# Substitutions in a nanobody against pheromone-binding protein 2

Target, pheromone-binding protein 2 of Epiphyas postvittana: SQDVVKDMSLNFRKGLDACKKELNLPDTINSDFNRFWNDDHVVTNRDTGCAIMCLSSKLELVSDTGLHHGNTLEYAKQHGADDTVAQQIVDLLHSCAQAVPDLEDPCLKVLEWAKCFKAEIHKLNWAPSAEVMAAEMLAEV

Starting binder, a 115-residue nanobody (VHH): QLQLVESGGGLVQAGGSMRLSCAASRNIVGYYMGWHRQAPGKQRELVAKISFDGTDYADSVKGRFTISRDNTKNTVYLQMNSLKVEDTAVYYCAADRFFSKNPYWGQGTQVTVSS

Backbone model:
Amino acid sequence: SQDVVKDMSLNFRKGLDACKKELNLPDTINSDFNRFWNDDHVVTNRDTGCAIMCLSSKLELVSDTGLHHGNTLEYAKQHGADDTVAQQIVDLLHSCAQAVPDLEDPCLKVLEWAKCFKAEIHKLNWAPSAEVMAAEMLAEV
Amino acid sequence: QLQLVESGGGLVQAGGSMRLSCAASRNIVGYYMGWHRQAPGKQRELVAKISFDGTDYADSVKGRFTISRDNTKNTVYLQMNSLKVEDTAVYYCAADRFFSKNPYWGQGTQVTVSS
Repeated sequence: SQDVVKDMSLNFRKGLDACKKELNLPDTINSDFNRFWNDDHVVTNRDTGCAIMCLSSKLELVSDTGLHHGNTLEYAKQHGADDTVAQQIVDLLHSCAQAVPDLEDPCLKVLEWAKCFKAEIHKLNWAPSAEVMAAEMLAEV
Repeated sequence: QLQLVESGGGLVQAGGSMRLSCAASRNIVGYYMGWHRQAPGKQRELVAKISFDGTDYADSVKGRFTISRDNTKNTVYLQMNSLKVEDTAVYYCAADRFFSKNPYWGQGTQVTVSS
């Protein structure tokens, strides 16, 4: 569901300033989060991968043992997913985790994980449009 | 590929303090960093680990040891206070990755606590 993915994404990024401060990451990664769902945007910045890992950990969606199935399922439901949609989202995150190469660099590995998820969400037509994401981010001012 | 080099070990009197350092050959942001120890004839055991804002300690060291990291220096520290003879062991730095089965290990540094 497009609204579910939109709401999850807006909540997910709320910790970005804290993660940037903790990890000493530059403001240049903001554009990757602003444009993440844009079909023509390719995310290559390692620092964005580090930020995604930090955000996932702060929301308790991941740990050193991997993706937390129950917490991730509940996170999707809290943002409007019914049982079927929540299960689909969690299943995509698991299948993407199995598909990414075992890269030495954990931030690049997380980045590949996120890119796989983005691609699968686009296949479902659940990606929020750039116009919708921009409007929601402006409303936050 | 990631290389970890421990330093700071040595001989210390019971009740004393010591700080171990683990220098990494690459940026440690994103790794789950930890310290383990192995006394002679015993299995290696977790002492402390650090992730994003979270730390965890073995019960036997809680309140006495503090793990920390400096991402600008790619270094992890173990501050050991109120040392006891039973803390005598080789201390190993470990780095683990998201979805990884195989941590990277350092060579170890000896800590000997004399009574």

The site on the target spans helices and loops, mixing hydrophobic residues such as L23, M53, V62 and W113 with charged ones such as E22, D64, E104 and K109. All structures and outcomes here are model predictions, so experiments might show something different.

Each variant is made from the baseline, the best design so far. Substitutions are always in the binder, whose recognition loops are CDR1, CDR2 and CDR3. Numbering is sequential along each chain, not by an antibody scheme.

## V29F+F52Y

V29 in CDR1 becomes aromatic, and F52 in CDR2 gains a hydroxyl. The starting design cannot be placed reliably on the target, so their contacts are unknown. What is the verdict on V29F+F52Y?

Result: Unfavourable, with weaker predicted binding. The variant cannot be placed either, which leaves the cause open.

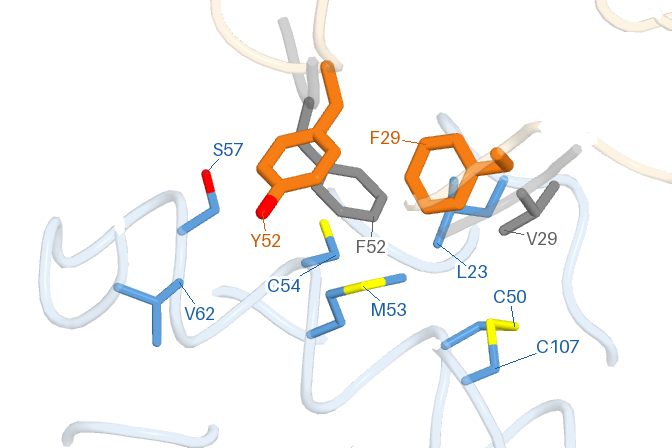
V29F+F52Y near target L23, C50, M53 and S57, with old side chains grey, new ones orange and target residues blue. In every panel, a dashed line is a polar contact in that particular model; a bond that most other predictions lack is treated as absent in the text.

## N27Y+F52M

N27 in CDR1 becomes tyrosine, and F52 trades its ring for a flexible methionine. Neither has known contacts. Does this variant retain less affinity than the baseline?

Result: Yes, it is predicted to retain less. Without a dependable structure, neither substitution can be singled out.

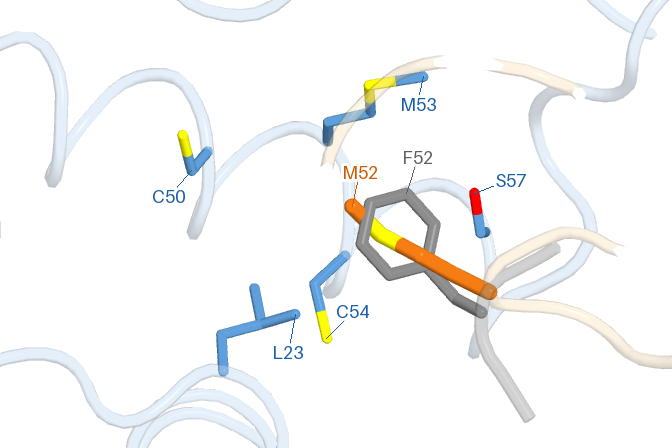
F52M with target L23, C50, M53, C54 and S57.

## D53K+S100G

D53 in CDR2 reverses its charge, and S100 in CDR3 loses its side chain. Their contacts are also unknown. Does this variant gain or lose affinity?

Result: It loses predicted affinity. Its position on the target remains uncertain, so no contact explains the loss.

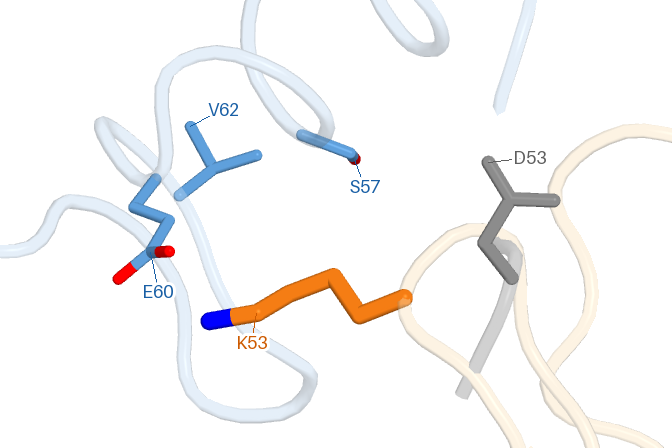
D53K with target S57, E60 and V62, the old binder overlaid on the new pose.

## S100G

Here S100, its partners still unknown, becomes glycine on its own. What is the verdict on S100G?

Result: Unfavourable: modelled binding weakens, and no clear binding mode emerges. Glycine may make CDR3 more flexible and so costlier to order against the target.

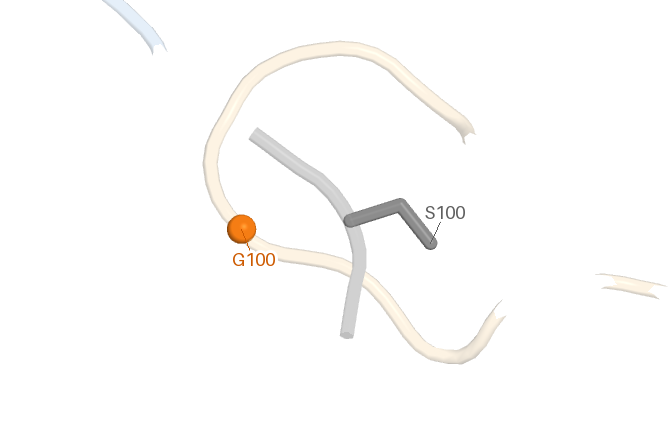
S100G, with no target residue near enough to draw.

## D53G

D53 in CDR2, which has no assignable contacts, gives up its acidic side chain. Does the D53G variant retain less affinity than the baseline?

Result: No, it is predicted to hold slightly more, and D53G joins the baseline. The binder can now be placed, with G53 grazing target S57. Since lysine here does not rescue S100G, small size or backbone freedom may matter more than removal of the negative charge.

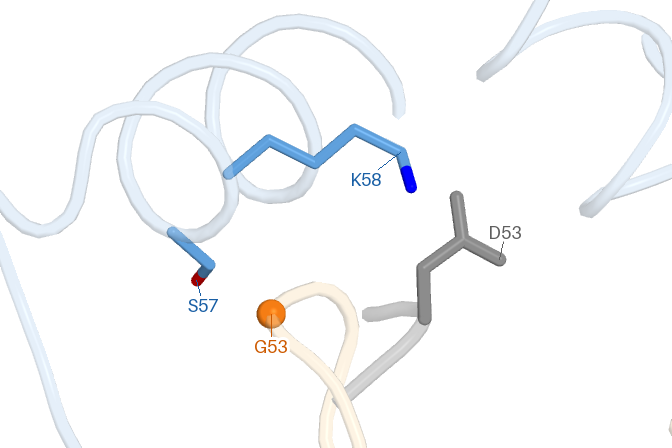
D53G with target S57 and K58, the old binder overlaid on the new pose.

## S100G on the D53G background

In this baseline, S100 makes light contact with target K109. Does replacing it with glycine gain or lose affinity?

Result: It loses predicted affinity, and the placement becomes uncertain again. A loss on both backgrounds, despite so little contact, suggests that serine helps maintain the shape of CDR3.

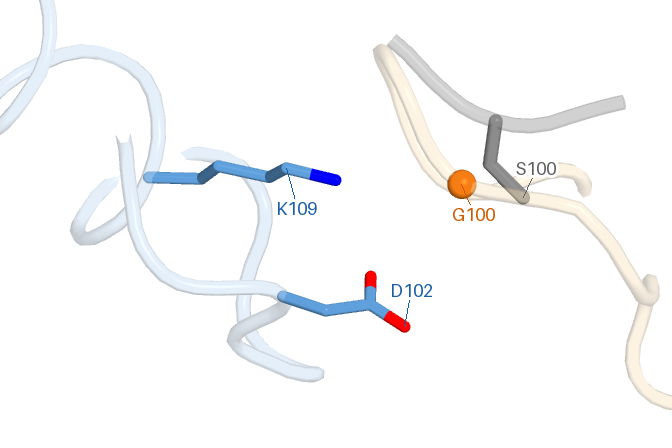
S100G with target D102 and K109.

## V29I+D96N

V29, which rests against target L23 and C50, grows by one carbon. D96 in CDR3, close to the similarly negative target D64, becomes a neutral amide. What is the verdict on V29I+D96N?

Result: Favourable: predicted binding improves, and both substitutions are carried forward. I29 keeps the same partners, while N96 just brushes target D64. Relief of charge repulsion and a snugger hydrophobic fit are both plausible, but this variant cannot separate them.

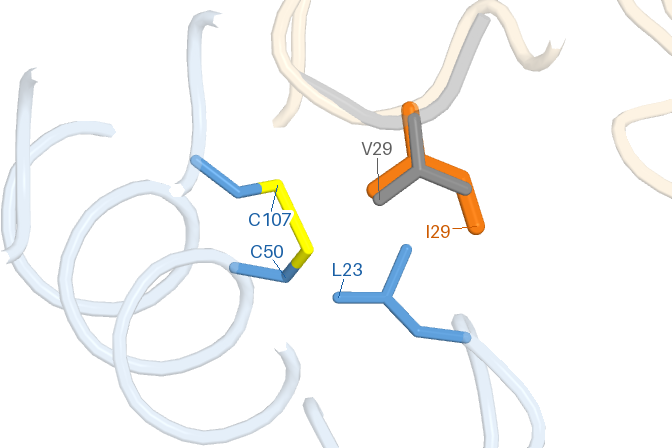
V29I with target L23, C50 and C107.

## N96I

N96, in marginal contact with target D64, becomes a branched hydrophobic residue. Does the N96I variant retain less affinity than the baseline?

Result: No, it is computed to hold more, and I96 is kept. It too only skims target D64, so the contacts do not explain the gain. Isoleucine favours an extended backbone and may steady the base of CDR3.

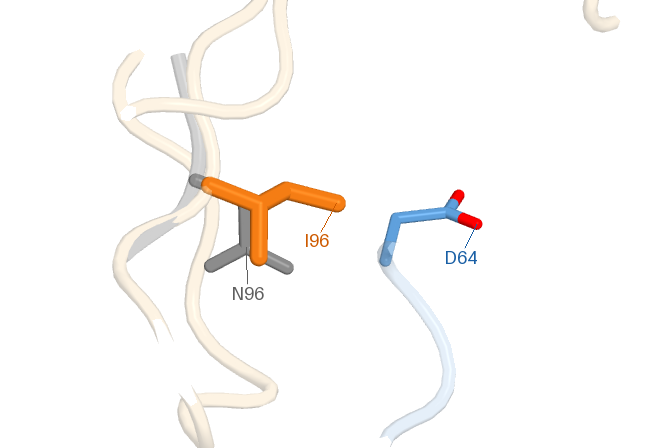
N96I with target D64.

## R97Y+Y104P

R97 in CDR3 forms a salt bridge with target D102, hydrogen-bonds to the backbone of target L103 and lies against target E104, though it is near the positive target K109. Binder Y104, also in CDR3, hydrogen-bonds to target E104. Does R97Y+Y104P gain or lose affinity?

Result: It loses a great deal of predicted affinity and has no reliable placement. Tyrosine cannot form the salt bridge, while proline lacks the hydroxyl and constrains the backbone. Either could be responsible.

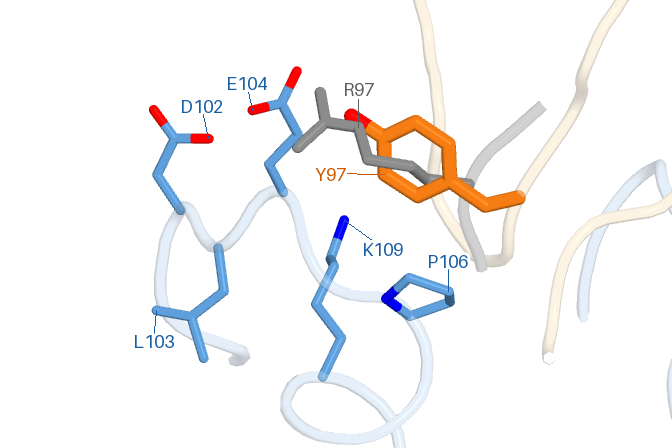
R97Y with target D102, L103, E104, P106 and K109.

## I29F+Y104H

I29, nestled against target L23 and C50, becomes phenylalanine. Binder Y104, hydrogen-bonded to target E104, becomes the shorter histidine. What is the verdict on this pair?

Result: Unfavourable, with much weaker predicted binding and no trustworthy structure. A ring at 29 may crowd its hydrophobic patch, or histidine may fall short of target E104.

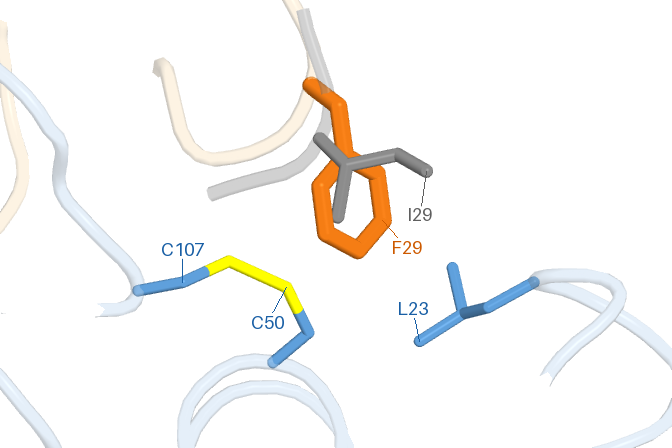
I29F with target L23, C50 and C107.

## R26H+K49F

R26 in CDR1 forms a salt bridge with target E104, as does K49 in CDR2 with target D64. With histidine and phenylalanine in their places, does the variant retain less affinity than the baseline?

Result: Yes, it is expected to retain far less, and its placement is unresolved. Losing positive charges opposite acidic target loops is a likely cause, though each substitution's share is unknown.

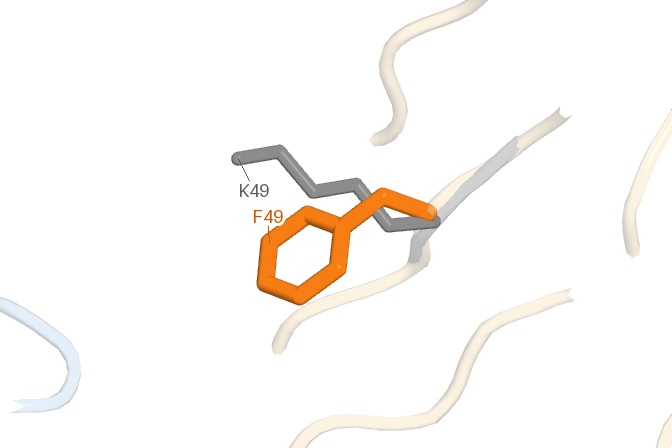
K49F, the old binder overlaid on the new pose, with no target residue near enough to draw.

## I29Y+G30R

Neighbouring CDR1 residues both grow: I29, which contacts target L23 and C50, and G30, which grazes target M53 and P106. Does I29Y+G30R gain or lose affinity?

Result: Predicted affinity falls sharply, and no new contacts can be assigned. Crowding at 29 is again possible, but arginine could equally disrupt a place suited to glycine.

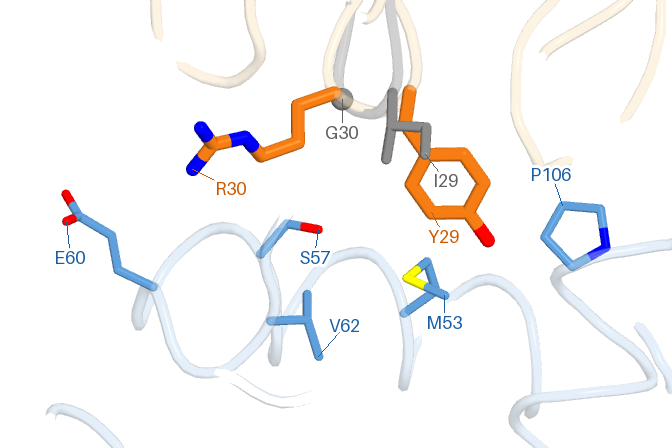
I29Y+G30R with target M53, S57, E60, V62 and P106, the old binder overlaid on the new pose.

## G53K+I96K

G53 lightly touches target S57, K58 and E60, and I96 skims target D64. Both become lysine. What is the verdict on G53K+I96K?

Result: Unfavourable, with weaker modelled binding. Yet K53 lies against target E60 in a salt bridge, and K96 hydrogen-bonds to the backbone of target D64. Binder Q1 and S100 also gain hydrogen bonds, to target E104 and K109 respectively. These contacts do not account for the loss. Stripping water from the lysines, or giving up the backbone preferences of glycine and isoleucine, may outweigh them.

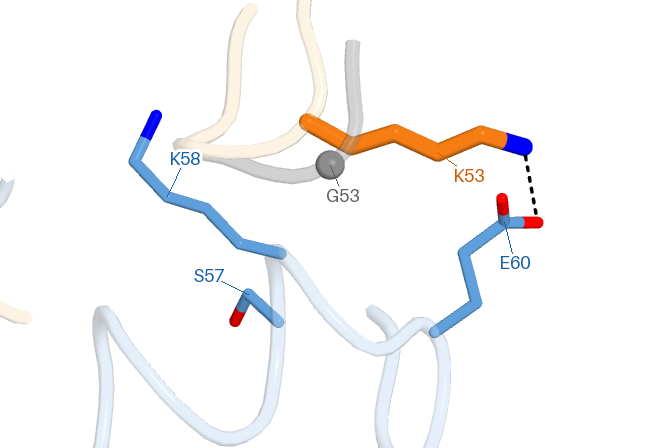
G53K with target S57, K58 and E60.

## Y32L

Y32 in CDR1 lies against target M53, S63 and D64. Leucine keeps hydrophobic bulk without the ring or hydroxyl. Does Y32L retain less affinity than the baseline?

Result: Yes, far less is predicted, and the binder has no clear position. As the only substitution, it suggests that tyrosine's flat ring and polar tip suit this partly hydrophobic, partly polar surface.

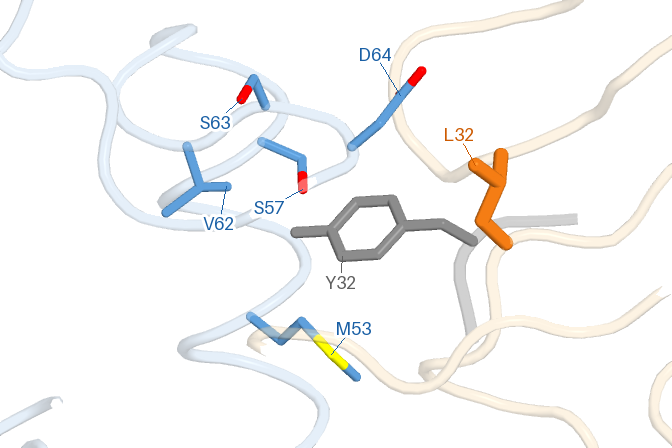
Y32L with target M53, S57, V62, S63 and D64.

## I96Y+F98W

I96 brushes target D64. Its CDR3 neighbour F98 sits against target M53, V62, V110 and W113, and its backbone hydrogen-bonds to target K109. Does enlarging them to tyrosine and tryptophan gain or lose affinity?

Result: The variant suffers a large loss of computed affinity. Y96 presses on target D64, while W98 keeps the hydrophobic partners, reaches target D64 and hydrogen-bonds to the backbone of target S63. Binder Q1 and Y32 gain hydrogen bonds to target E104 and S57 respectively.

However, binder I29 leaves target L23, and R97 loses its bonds to target D102 and L103. The extra bulk may shift the binder away from useful contacts.

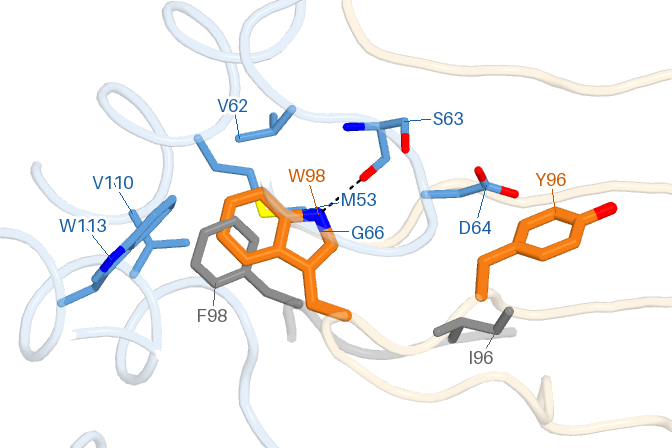
I96Y+F98W with target M53, V62, S63, D64, V110 and W113.

## R26W+K49I

R26 and K49, salt-bridged to target E104 and D64 respectively, both become hydrophobic. What is the verdict on R26W+K49I?

Result: Unfavourable: predicted binding is far weaker, with no dependable placement. This echoes R26H+K49F and suggests that at least one of these positive charges matters.

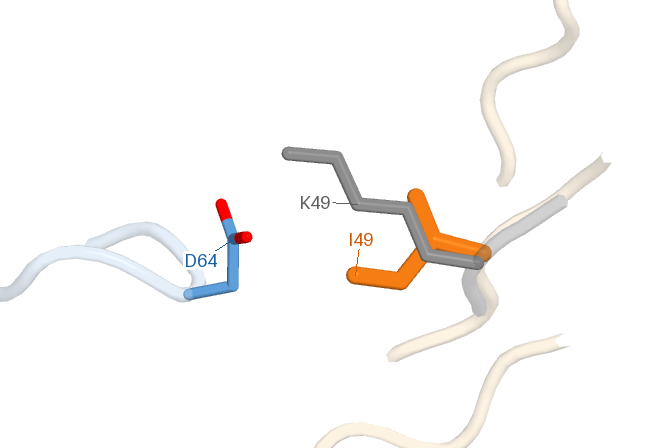
K49I with target D64.

## R97E+F98L

R97, which engages target D102, L103 and E104 but sits near the positive target K109, reverses its charge. F98, in contact with target M53, V62, K109, V110 and W113, shrinks to leucine. Does this variant retain less affinity than the baseline?

Result: No, it is predicted to hold more, and both substitutions are kept. E97 rests against target K109 in a salt bridge, and L98 contacts target V62 and G66. Binder R26, N27 and Y32 gain hydrogen bonds to the target's E104 backbone, R46 and S57 respectively. Binder F99 loses contact with target G66 and L67, along with its backbone hydrogen bond to target K109.

Turning repulsion into attraction may drive the gain, or the smaller leucine may let the loops settle differently. Neither substitution is tested alone.

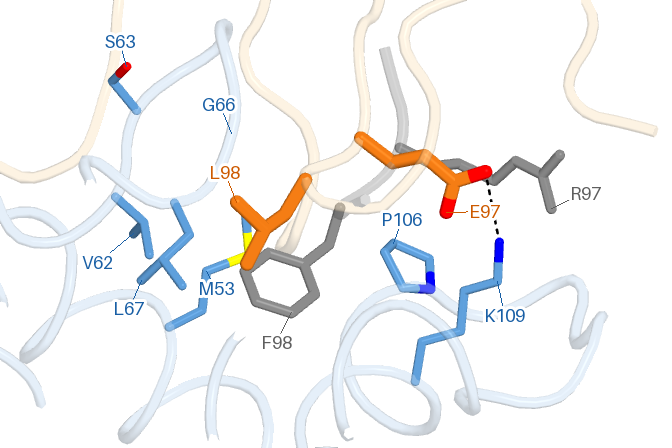
R97E+F98L with target M53, V62, G66, L67 and K109.

## The overall best design

The best design carries V29I+D53G+D96I+R97E+F98L. It is predicted to bind far better than the start, with moderate confidence in its interface.

Its sequence: QLQLVESGGGLVQAGGSMRLSCAASRNIIGYYMGWHRQAPGKQRELVAKISFGGTDYADSVKGRFTISRDNTKNTVYLQMNSLKVEDTAVYYCAAIELFSKNPYWGQGTQVTVSS

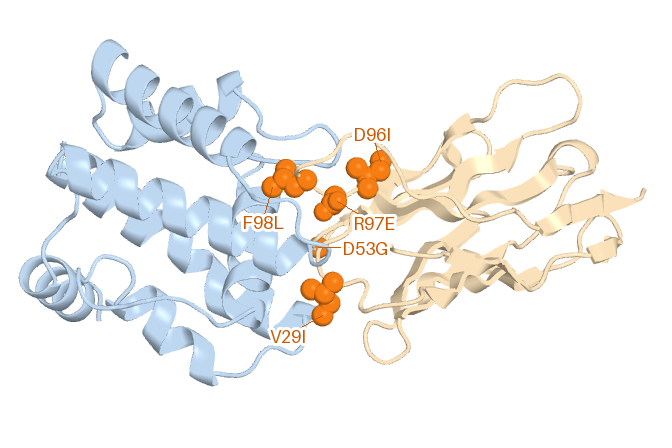
The whole final complex, with the target pale blue, the binder pale orange and side chains that differ from the start as orange spheres.

## What this target wants from a binder

The predictions favour a closely fitted hydrophobic centre. Binder I29 covers target L23 and C50, F52 covers target L23, M53, C54 and S57, and Y31 meets target P106. In CDR3, L98 lies on target V62 and G66, while F99 contacts target A97, V100, K109, V110 and W113. Tyrosine at binder position 32 has especially direct support: it spans target M53, S63 and D64 and hydrogen-bonds to target S57, and leucine is a poor replacement.

Around that centre, the predictions favour complementary charges and polar partners. Binder K49 pairs with target D64, E97 with target K109, and framework R69 with target E22. Binder Q1 and R26 engage target E104, and N27 bonds to target R46. Single substitutions support isoleucine at binder position 96, serine over glycine at 100 and, slightly, glycine at 53, whose backbone ends up hydrogen-bonded to target E22.

The predictions disfavour aromatic residues at binder position 29, enlarging 96 and 98 together, lysines at both 53 and 96, removing the positive charges at both 26 and 49, and replacing binder Y104. Each of these warnings rests on paired substitutions, so the individual effects remain uncertain. Extra contacts alone are a poor guide, since a variant can gain a salt bridge or hydrogen bonds and still lose predicted affinity.